An antibody Fv against a bacterial DUF433 domain-containing protein

The antibody covers a surface of this bacterial DUF433 domain-containing protein where helices and loops bring acidic side chains close to a patch of aromatic and nonpolar ones. All structures and outcomes described here are computational predictions, and none comes from an assay.

Target sequence: MTSIATVVHSNPDILGGAPVFVGTRVPVRALIDYLGGGQPLSEFLEDFPSVTREQAVAAHEQMISFFNFSAPKPCYTEEPRTTE

Starting Fv: VH: QVQLQQSDAELVKPGASVKISCKASGYTSTDSFMHWVKQKPEQGLEWIGYIYLEFGITKYNEKFKGKATLTADKSSSTAYMQLNSLTSEDSAVYFCKMGAYMYWGQGTTLTVSS VL: DIVMTQSQKFMSTSLGNRVSVTCKASQNVNYRLAWFQQKPGQSPKTLIYSASNRASGVPDRFTGSGSGTDFTLTINNVQSEDLAEYFCQQFNSRPYTFGGGTKLEIK

Predicted starting complex, target first:
């Protein structure tokens, strides 16, 4: 249904081509950093209000799927919430 | 492994400002936030705020807005906390902490004395 | 602000005993809780993150448990080097508040 291409894209005129959330200038790197640094998803969404919860959840689920369970778990991760 | 080295102890007069540094070595991208914590004897630990190093985004405990200003220099992997309009209530040990869970600096003792 | 309560300000024990330090949050903090150890004259050291995950280099006699509002740090087989103050901190919502601390004494 929702593919990564509908939530994340790269444009060389935006942050040198870094992956950003569609319709924003917010790099996907920021989501990775917030969640990896111990911040809850709700704080990411508060700090980057142009990103929707649906976009953040879709991008995060893709990253979880890419890092299959055979890899070591990171020190800290948060699963996206569908409600606050 | 990350190591955090803070600047030396400070003895200052009321009304002055001080800038405490915290230099990270061995930094990884998963620890992108520098937190600052105040510790006073008998009053415990207080979270001051953090800086998101990659983008310079700061968030403060409301109690410390106007008192503390957080900055960073990515090229030197150094974070800074400036404390303004110092009073005796600002006398404390101040820690930097990388990320929510990982590493603490050695602390910087600030003494504000008349 | 979320209030973190450590109801035991002091605890006393003997070498080899098992002790439990408790921390209670005024609101649900999910698993976003860490435990720190601070020995006299030193900076804090991270023991447990995400409620139950032991930080690198922490002996397995330290275990964290709980979720939501009620959390426990358990120290099995207490050693002389465990003489310290133990703090919890929540990371669920800003400001990231600390518990008041529990000082562990060894008879």
């Amino acid at each position: 249904m929702t593919s990564i291409a509908t939530v994340v894209h790269s444009n060389p005129d935006i942050l040198g081509g870094a992956p950003v959330f569609v319709g924003t200038r917010v790099p996907v790197r920021a989501l990775i950093d917030y969640l990896g640094g111990g911040q809850p998803l709700s704080e990411f969404l508060e700090d980057f209000p142009s990103v929707t919860r649906e976009q953040a959840v879709a991008a995060h689920e893709q990253m979880i799927s890419f890092f299959n369970f055979s890899a070591p778990k990171p020190c800290y991760t948060e699963e996206p919430r569908t409600t606050e | 492994q990350v190591q955090l080295q803070q600047s030396d102890a400070e003895l200052v007069k009321p009304g002055a400002s001080v800038k405490i540094s915290c230099k990270a070595s061995g930094y990884t991208s998963t620890d992108s936030f520098m937190h600052w914590v105040k510790q006073k004897p008998e009053q415990g630990l207080e979270w001051i705020g953090y800086i998101y190093l990659e983008f310079g985004i700061t968030k403060y405990n409301e109690k410390f807005k106007g008192k503390a200003t957080l900055t960073a220099d990515k090229s030197s992997s150094t974070a800074y906390m400036q404390l303004n309009s110092l009073t005796s209530e600002d006398s404390a040990v101040y820690f930097c902490k990388m990320g929510a869970y990982m590493y603490w600096g050695q602390g910087t003792t600030l003494t504000v004395s008349s | 602000d979320i209030v973190m309560t450590q109801s035991q300000k002091f605890m006393s024990t003997s070498l080899g005993n098992r002790v439990s330090v408790t921390c209670k949050a005024s609101q649900n903090v999910n698993y976003r809780l860490a435990w720190f150890q601070q020995k006299p004259g030193q900076s804090p050291k991270t023991l447990i993150y995400s409620a139950s995950n032991r930080a690198s280099g922490v002996p397995d006699r330290f275990t964290g448990s709980g979720s939501g509002t009620d959390f426990t740090l358990t120290i099995n087989n207490v050693q002389s080097e465990d003489l310290a103050e133990y703090f919890c901190q929540q990371f669920n919502s800003r400001p990231y508040t600390f518990g008041g601390g529990t000082k562990l004494e060894i008879k």

Numbering is sequential along each chain, and residues not labelled heavy or light belong to the target. At the outset, the heavy CDR-H1 and CDR-H2 loops cover Pro27, Ala30, Asp33, Tyr34, Gln39, Asp47 and Phe48, while the light chain reaches Gln39, Pro40, Glu43, Glu46, Asp47 and Glu78. Each step is compared with the current lead, initially the starting Fv.

The first step, heavy E54F in CDR-H2, is predicted to be beneficial. The glutamate only grazes Arg29 and Asp33, whereas the phenylalanine packs against Arg29. The pose shifts, bringing heavy Phe55 onto Phe48 and giving light Asn30 a hydrogen bond to Glu78, although heavy Ser32 and Lys59 lose packing. Laying a ring against arginine and removing a negative charge near Asp33 may both help. This design becomes the current lead.

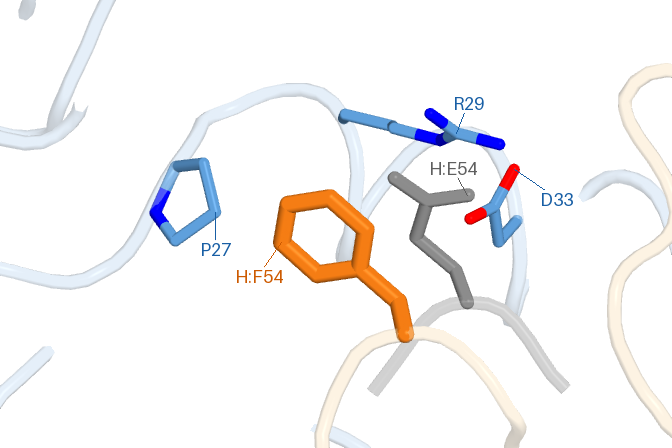
Heavy E54F near Pro27, Arg29 and Asp33, with the old side chain gray, the new one orange and target residues blue. Only one of the repeated predictions is pictured each time, with dashes for its possible hydrogen bonds; a bond that most other predictions lack is treated as absent in the text.

Light Y96H, in CDR-L3, is predicted to be neutral, and the lead is unchanged. The tyrosine hydrogen-bonds to Gln39 and Glu43 and packs on the latter. Histidine keeps only the bond to Glu43, which suggests that a smaller ring can serve if it still donates that bond.

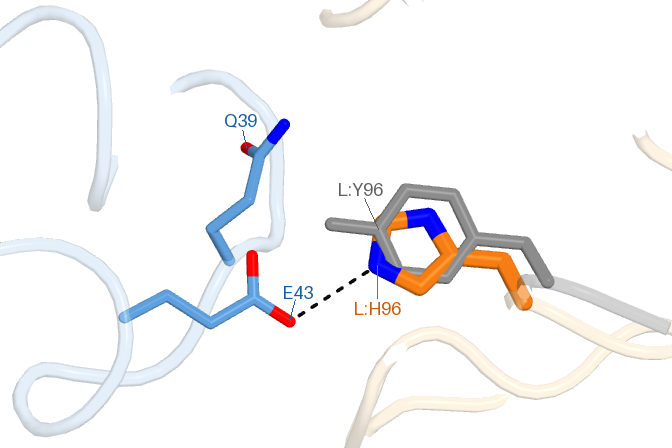
Light Y96H with Gln39 and Glu43.

Heavy T30D with heavy Y52F comes out far behind in the prediction. In the lead, heavy Thr30 of CDR-H1 just brushes Asp33, while heavy Tyr52 of CDR-H2 hydrogen-bonds to it and packs against Ala30, Asp33, Tyr34 and Phe48. The mutant cannot be placed reliably. Losing the hydroxyl and adding a carboxylate near Asp33 are both plausible causes.

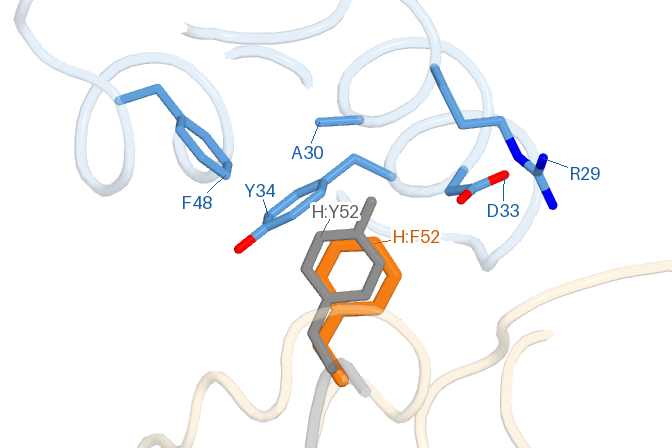
Heavy Y52F among Ala30, Asp33, Tyr34 and Phe48.

Pairing heavy Y52L with heavy A100H is computed to be strongly unfavorable, again without a dependable pose. Leucine lacks the tyrosine's flat ring and hydroxyl, and histidine adds bulk in CDR-H3 where alanine lightly touches Gly37. Either could be responsible.

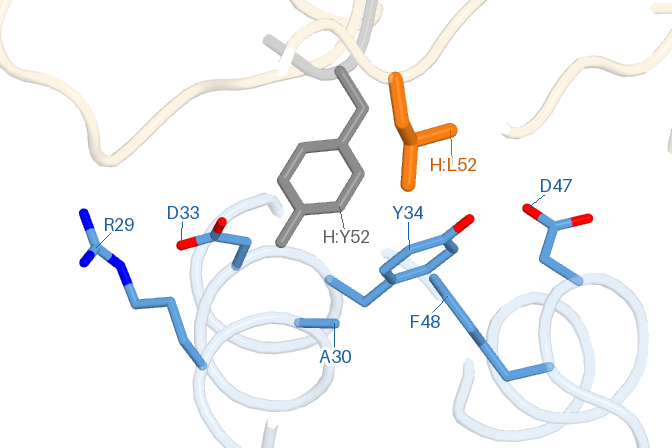
Heavy Y52L with Ala30, Asp33, Tyr34 and Phe48.

Light Y31F together with light R94P is predicted to be deleterious. In CDR-L1, light residue 31 loses its faint contact with Lys73. In CDR-L3, proline still packs on Glu43 but cannot replace the arginine's salt bridges to Glu43, Glu46 and Asp47, and the pose moves. The lost charge pairing is the likelier cause, although the mutations are not separated.

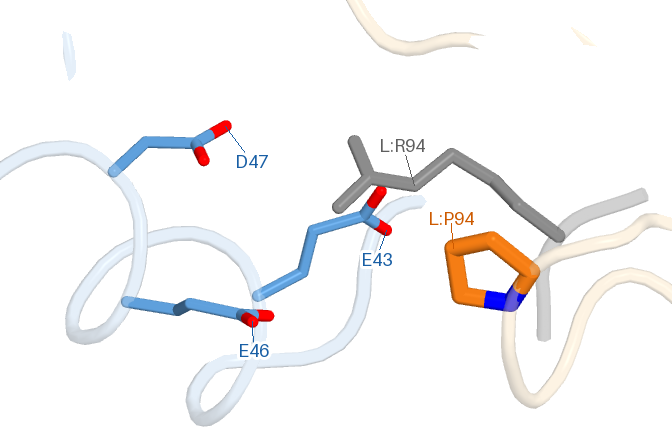
Light R94P facing Glu43, Glu46 and Asp47.

The combination of light R32Y and light N92V is predicted to be neutral and is not adopted. Tyrosine packs on Pro40 as the CDR-L1 arginine does, and light residue 92 in CDR-L3 remains marginal to the interface. Packing on this proline apparently needs no charge.

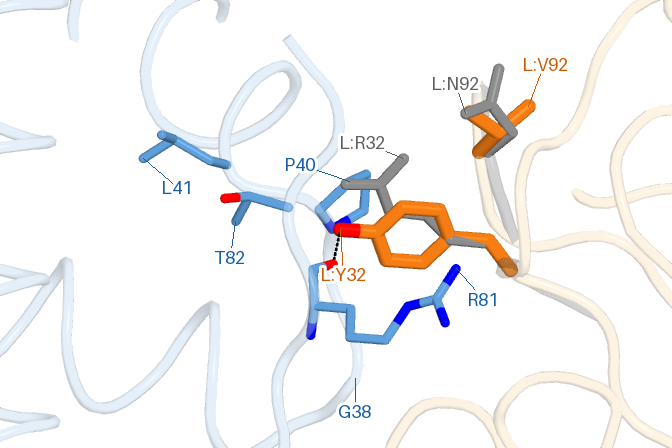
Light R32Y and N92V near Gly38, Pro40 and Leu41, with the old binder laid onto the new pose.

Light Y96F comes out behind in the prediction. Phenylalanine packs on Gln39 but forms neither of the tyrosine's hydrogen bonds, and a new bond from heavy Tyr50 to Glu43 does not make up the difference. Since histidine is tolerated, the position seems to need a donor for Glu43.

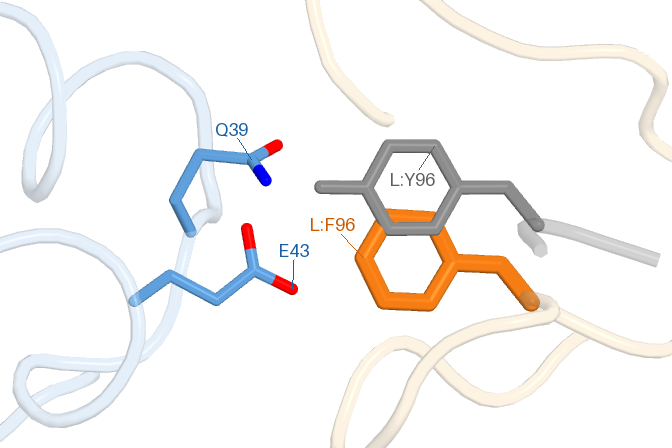
Light Y96F beside Gln39 and Glu43.

For heavy S32N, in CDR-H1, the prediction is neutral, so the serine stays. Serine only skims Arg29 and Asp33, while asparagine hydrogen-bonds to Asp33. The contacts do not explain why the added bond brings no gain.

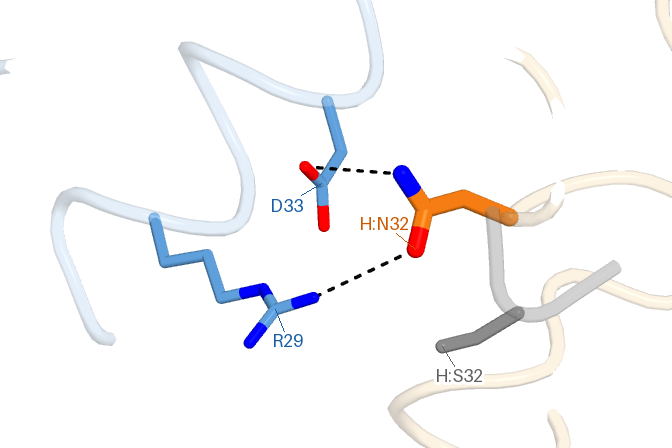
Heavy S32N near Arg29 and Asp33.

Heavy Y52K with heavy F54I is predicted to be severely deleterious. No trustworthy pose emerges once both the ring against Tyr34 and Phe48 and the ring against Arg29 are gone. Lysine could in principle pair with Asp33, but it is probably a poor match for the nonpolar surface alongside.

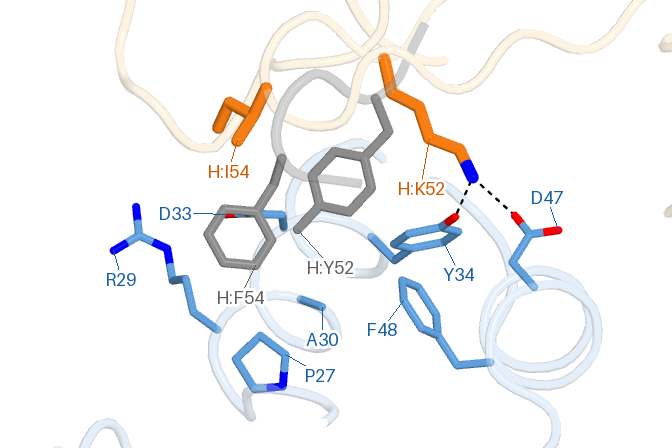
Heavy Y52K and F54I with Arg29, Asp33, Tyr34 and Phe48.

Heavy D31S with heavy Y50R is computed to be favorable. Heavy residue 31, in CDR-H1, has no stable target contact before or after. In CDR-H2, a tyrosine that packs on and hydrogen-bonds to Gln39 gives way to an arginine forming salt bridges with Glu43 and Asp47. Heavy Ile57 gains packing on Asp47, while light Arg94 loses its bridge to that residue. The new bridges offer the more direct explanation, but both mutations make the binder less negative toward an acidic surface. Both enter the current lead.

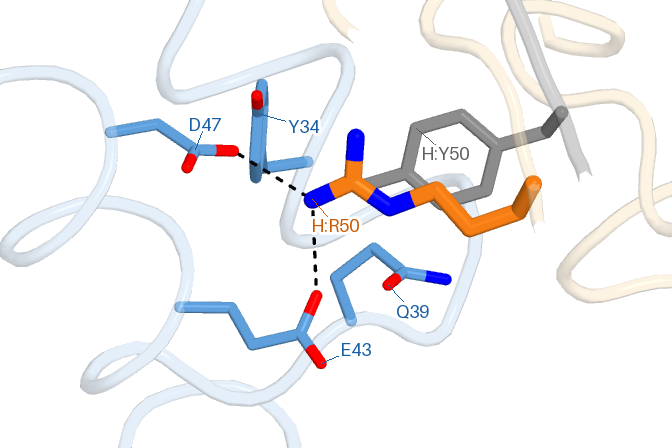
Heavy Y50R with Gln39, Glu43 and Asp47.

Heavy Y52V plus light R32T falls far behind in the prediction. Valine hardly reaches Tyr34 and Phe48, and threonine leaves Pro40 and only grazes Gly38. As the pose shifts, heavy Phe54 comes off Arg29 and heavy Ala100 loses a backbone hydrogen bond to Gly37. Both replacements appear too short to maintain the original packing.

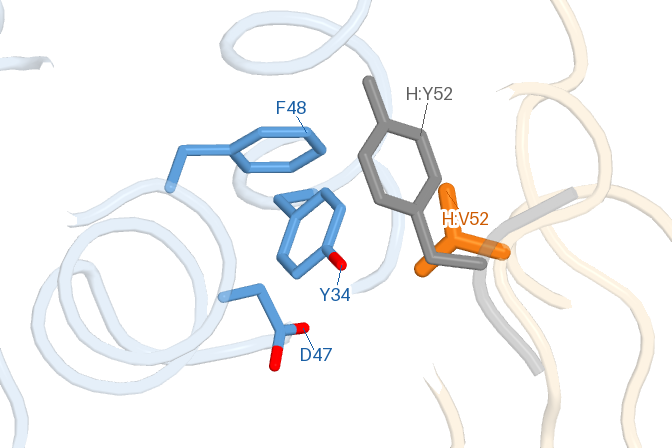
Heavy Y52V near Tyr34 and Phe48, with the old binder laid onto the new pose.

Heavy Y52G alone is computed to be strongly unfavorable. Glycine retains none of the tyrosine's contacts, the pose changes, and the backbone bond to Gly37 again disappears. This step isolates heavy Tyr52 and suggests that it anchors the interface, which may account for much of the loss in the paired mutations involving it.

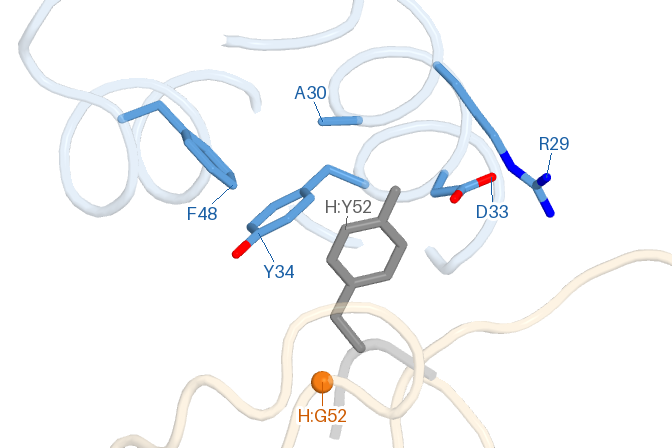
Heavy Y52G with Ala30, Asp33, Tyr34 and Phe48.

Heavy R50Y with heavy A100H is predicted to be deleterious. The restored tyrosine gives up the bridges to Glu43 and Asp47 and makes only glancing contacts in a shifted pose. Histidine loses the alanine's backbone bond to Gly37 and its packing on Gly38, perhaps because it is too large for such a close approach. The two effects cannot be disentangled.

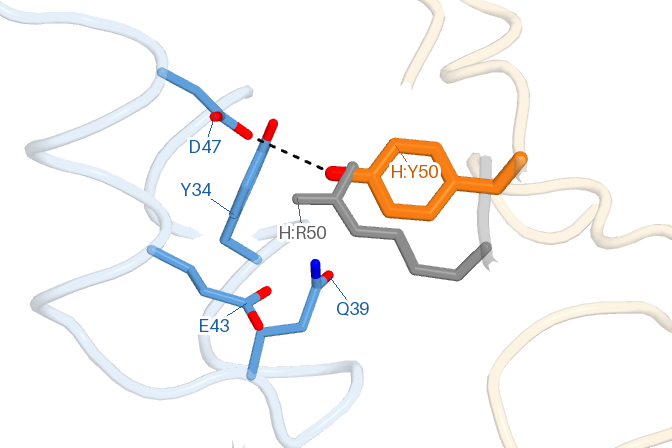
Heavy R50Y with Gln39, Glu43 and Asp47.

Heavy F33V, in CDR-H1, comes out ahead in the prediction. Valine packs on Tyr34 and Gln39 just as phenylalanine does, but the pose adjusts: heavy Ala100 gains a backbone hydrogen bond to Gln39 and light Tyr96 packs on Glu43, while heavy Ser32 loses packing on Asp33. The smaller side chain may let neighboring loops settle closer. The current lead takes up this mutation.

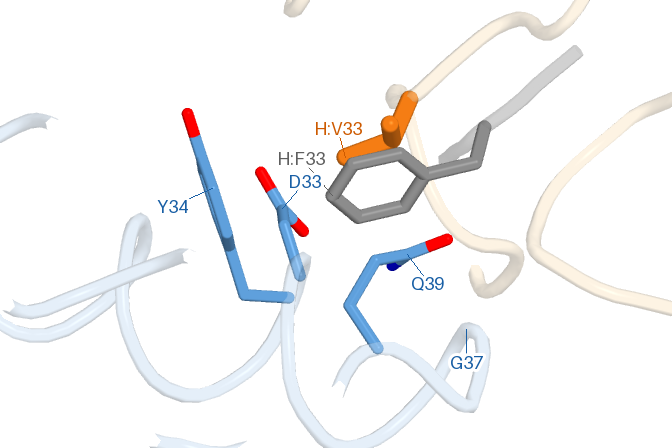
Heavy F33V beside Tyr34 and Gln39.

Heavy G99S with light R94I is computed to be unfavorable. In CDR-H3, serine packs on Gly37, which glycine scarcely touches, but heavy Ala100 loses its bond to Gln39 and heavy Met102 its packing on Gly37. Isoleucine keeps contact with Glu43 but forfeits the bridges to Glu43 and Glu46. The lost charge fits the earlier proline result, though disturbance of CDR-H3 may also contribute.

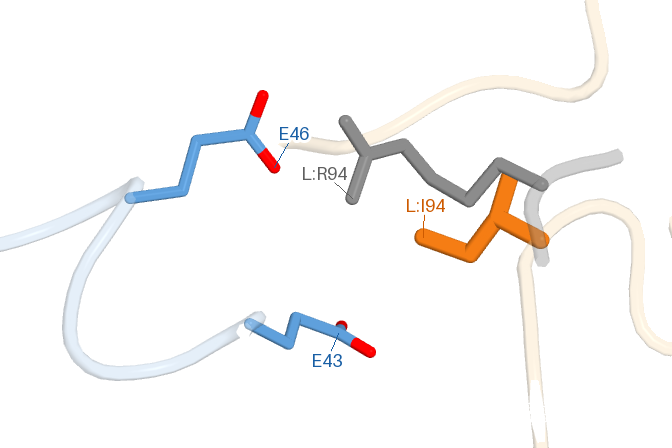
Light R94I facing Glu43 and Glu46.

The best design overall carries heavy D31S, F33V, Y50R and E54F, with the light chain unchanged. It comes out far ahead of the start in the prediction, and its interface is modelled with moderate confidence.

Final Fv: VH: QVQLQQSDAELVKPGASVKISCKASGYTSTSSVMHWVKQKPEQGLEWIGRIYLFFGITKYNEKFKGKATLTADKSSSTAYMQLNSLTSEDSAVYFCKMGAYMYWGQGTTLTVSS VL: DIVMTQSQKFMSTSLGNRVSVTCKASQNVNYRLAWFQQKPGQSPKTLIYSASNRASGVPDRFTGSGSGTDFTLTINNVQSEDLAEYFCQQFNSRPYTFGGGTKLEIK

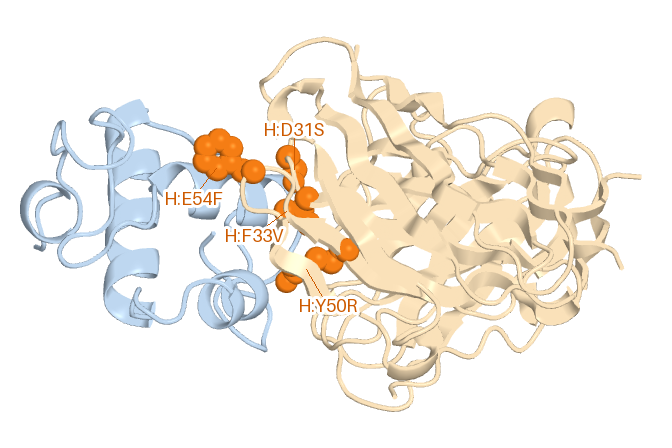
The final complex, with the target pale blue, the binder pale orange and side chains that differ from the start as orange spheres.

Against this target, the predictions most clearly favor tyrosine at heavy 52, packed against Ala30, Tyr34 and Phe48 and hydrogen-bonded to Asp33, with heavy Phe55 and Ile57 extending the nonpolar contact. They favor positive charge toward Glu43, Glu46 and Asp47, supplied by heavy Arg50, heavy Lys59 and light Arg94, along with a hydrogen-bond donor at light 96. Phenylalanine is preferred to glutamate at heavy 54, and valine to phenylalanine at heavy 33, while light 32 accepts arginine or tyrosine against Pro40. The changes to avoid are replacing heavy Tyr52, removing the donor at light 96 and, on the evidence of paired mutations only, giving up the arginines at heavy 50 and light 94 or enlarging heavy 99 and 100, where CDR-H3 lies close to Gly37 and Gly38.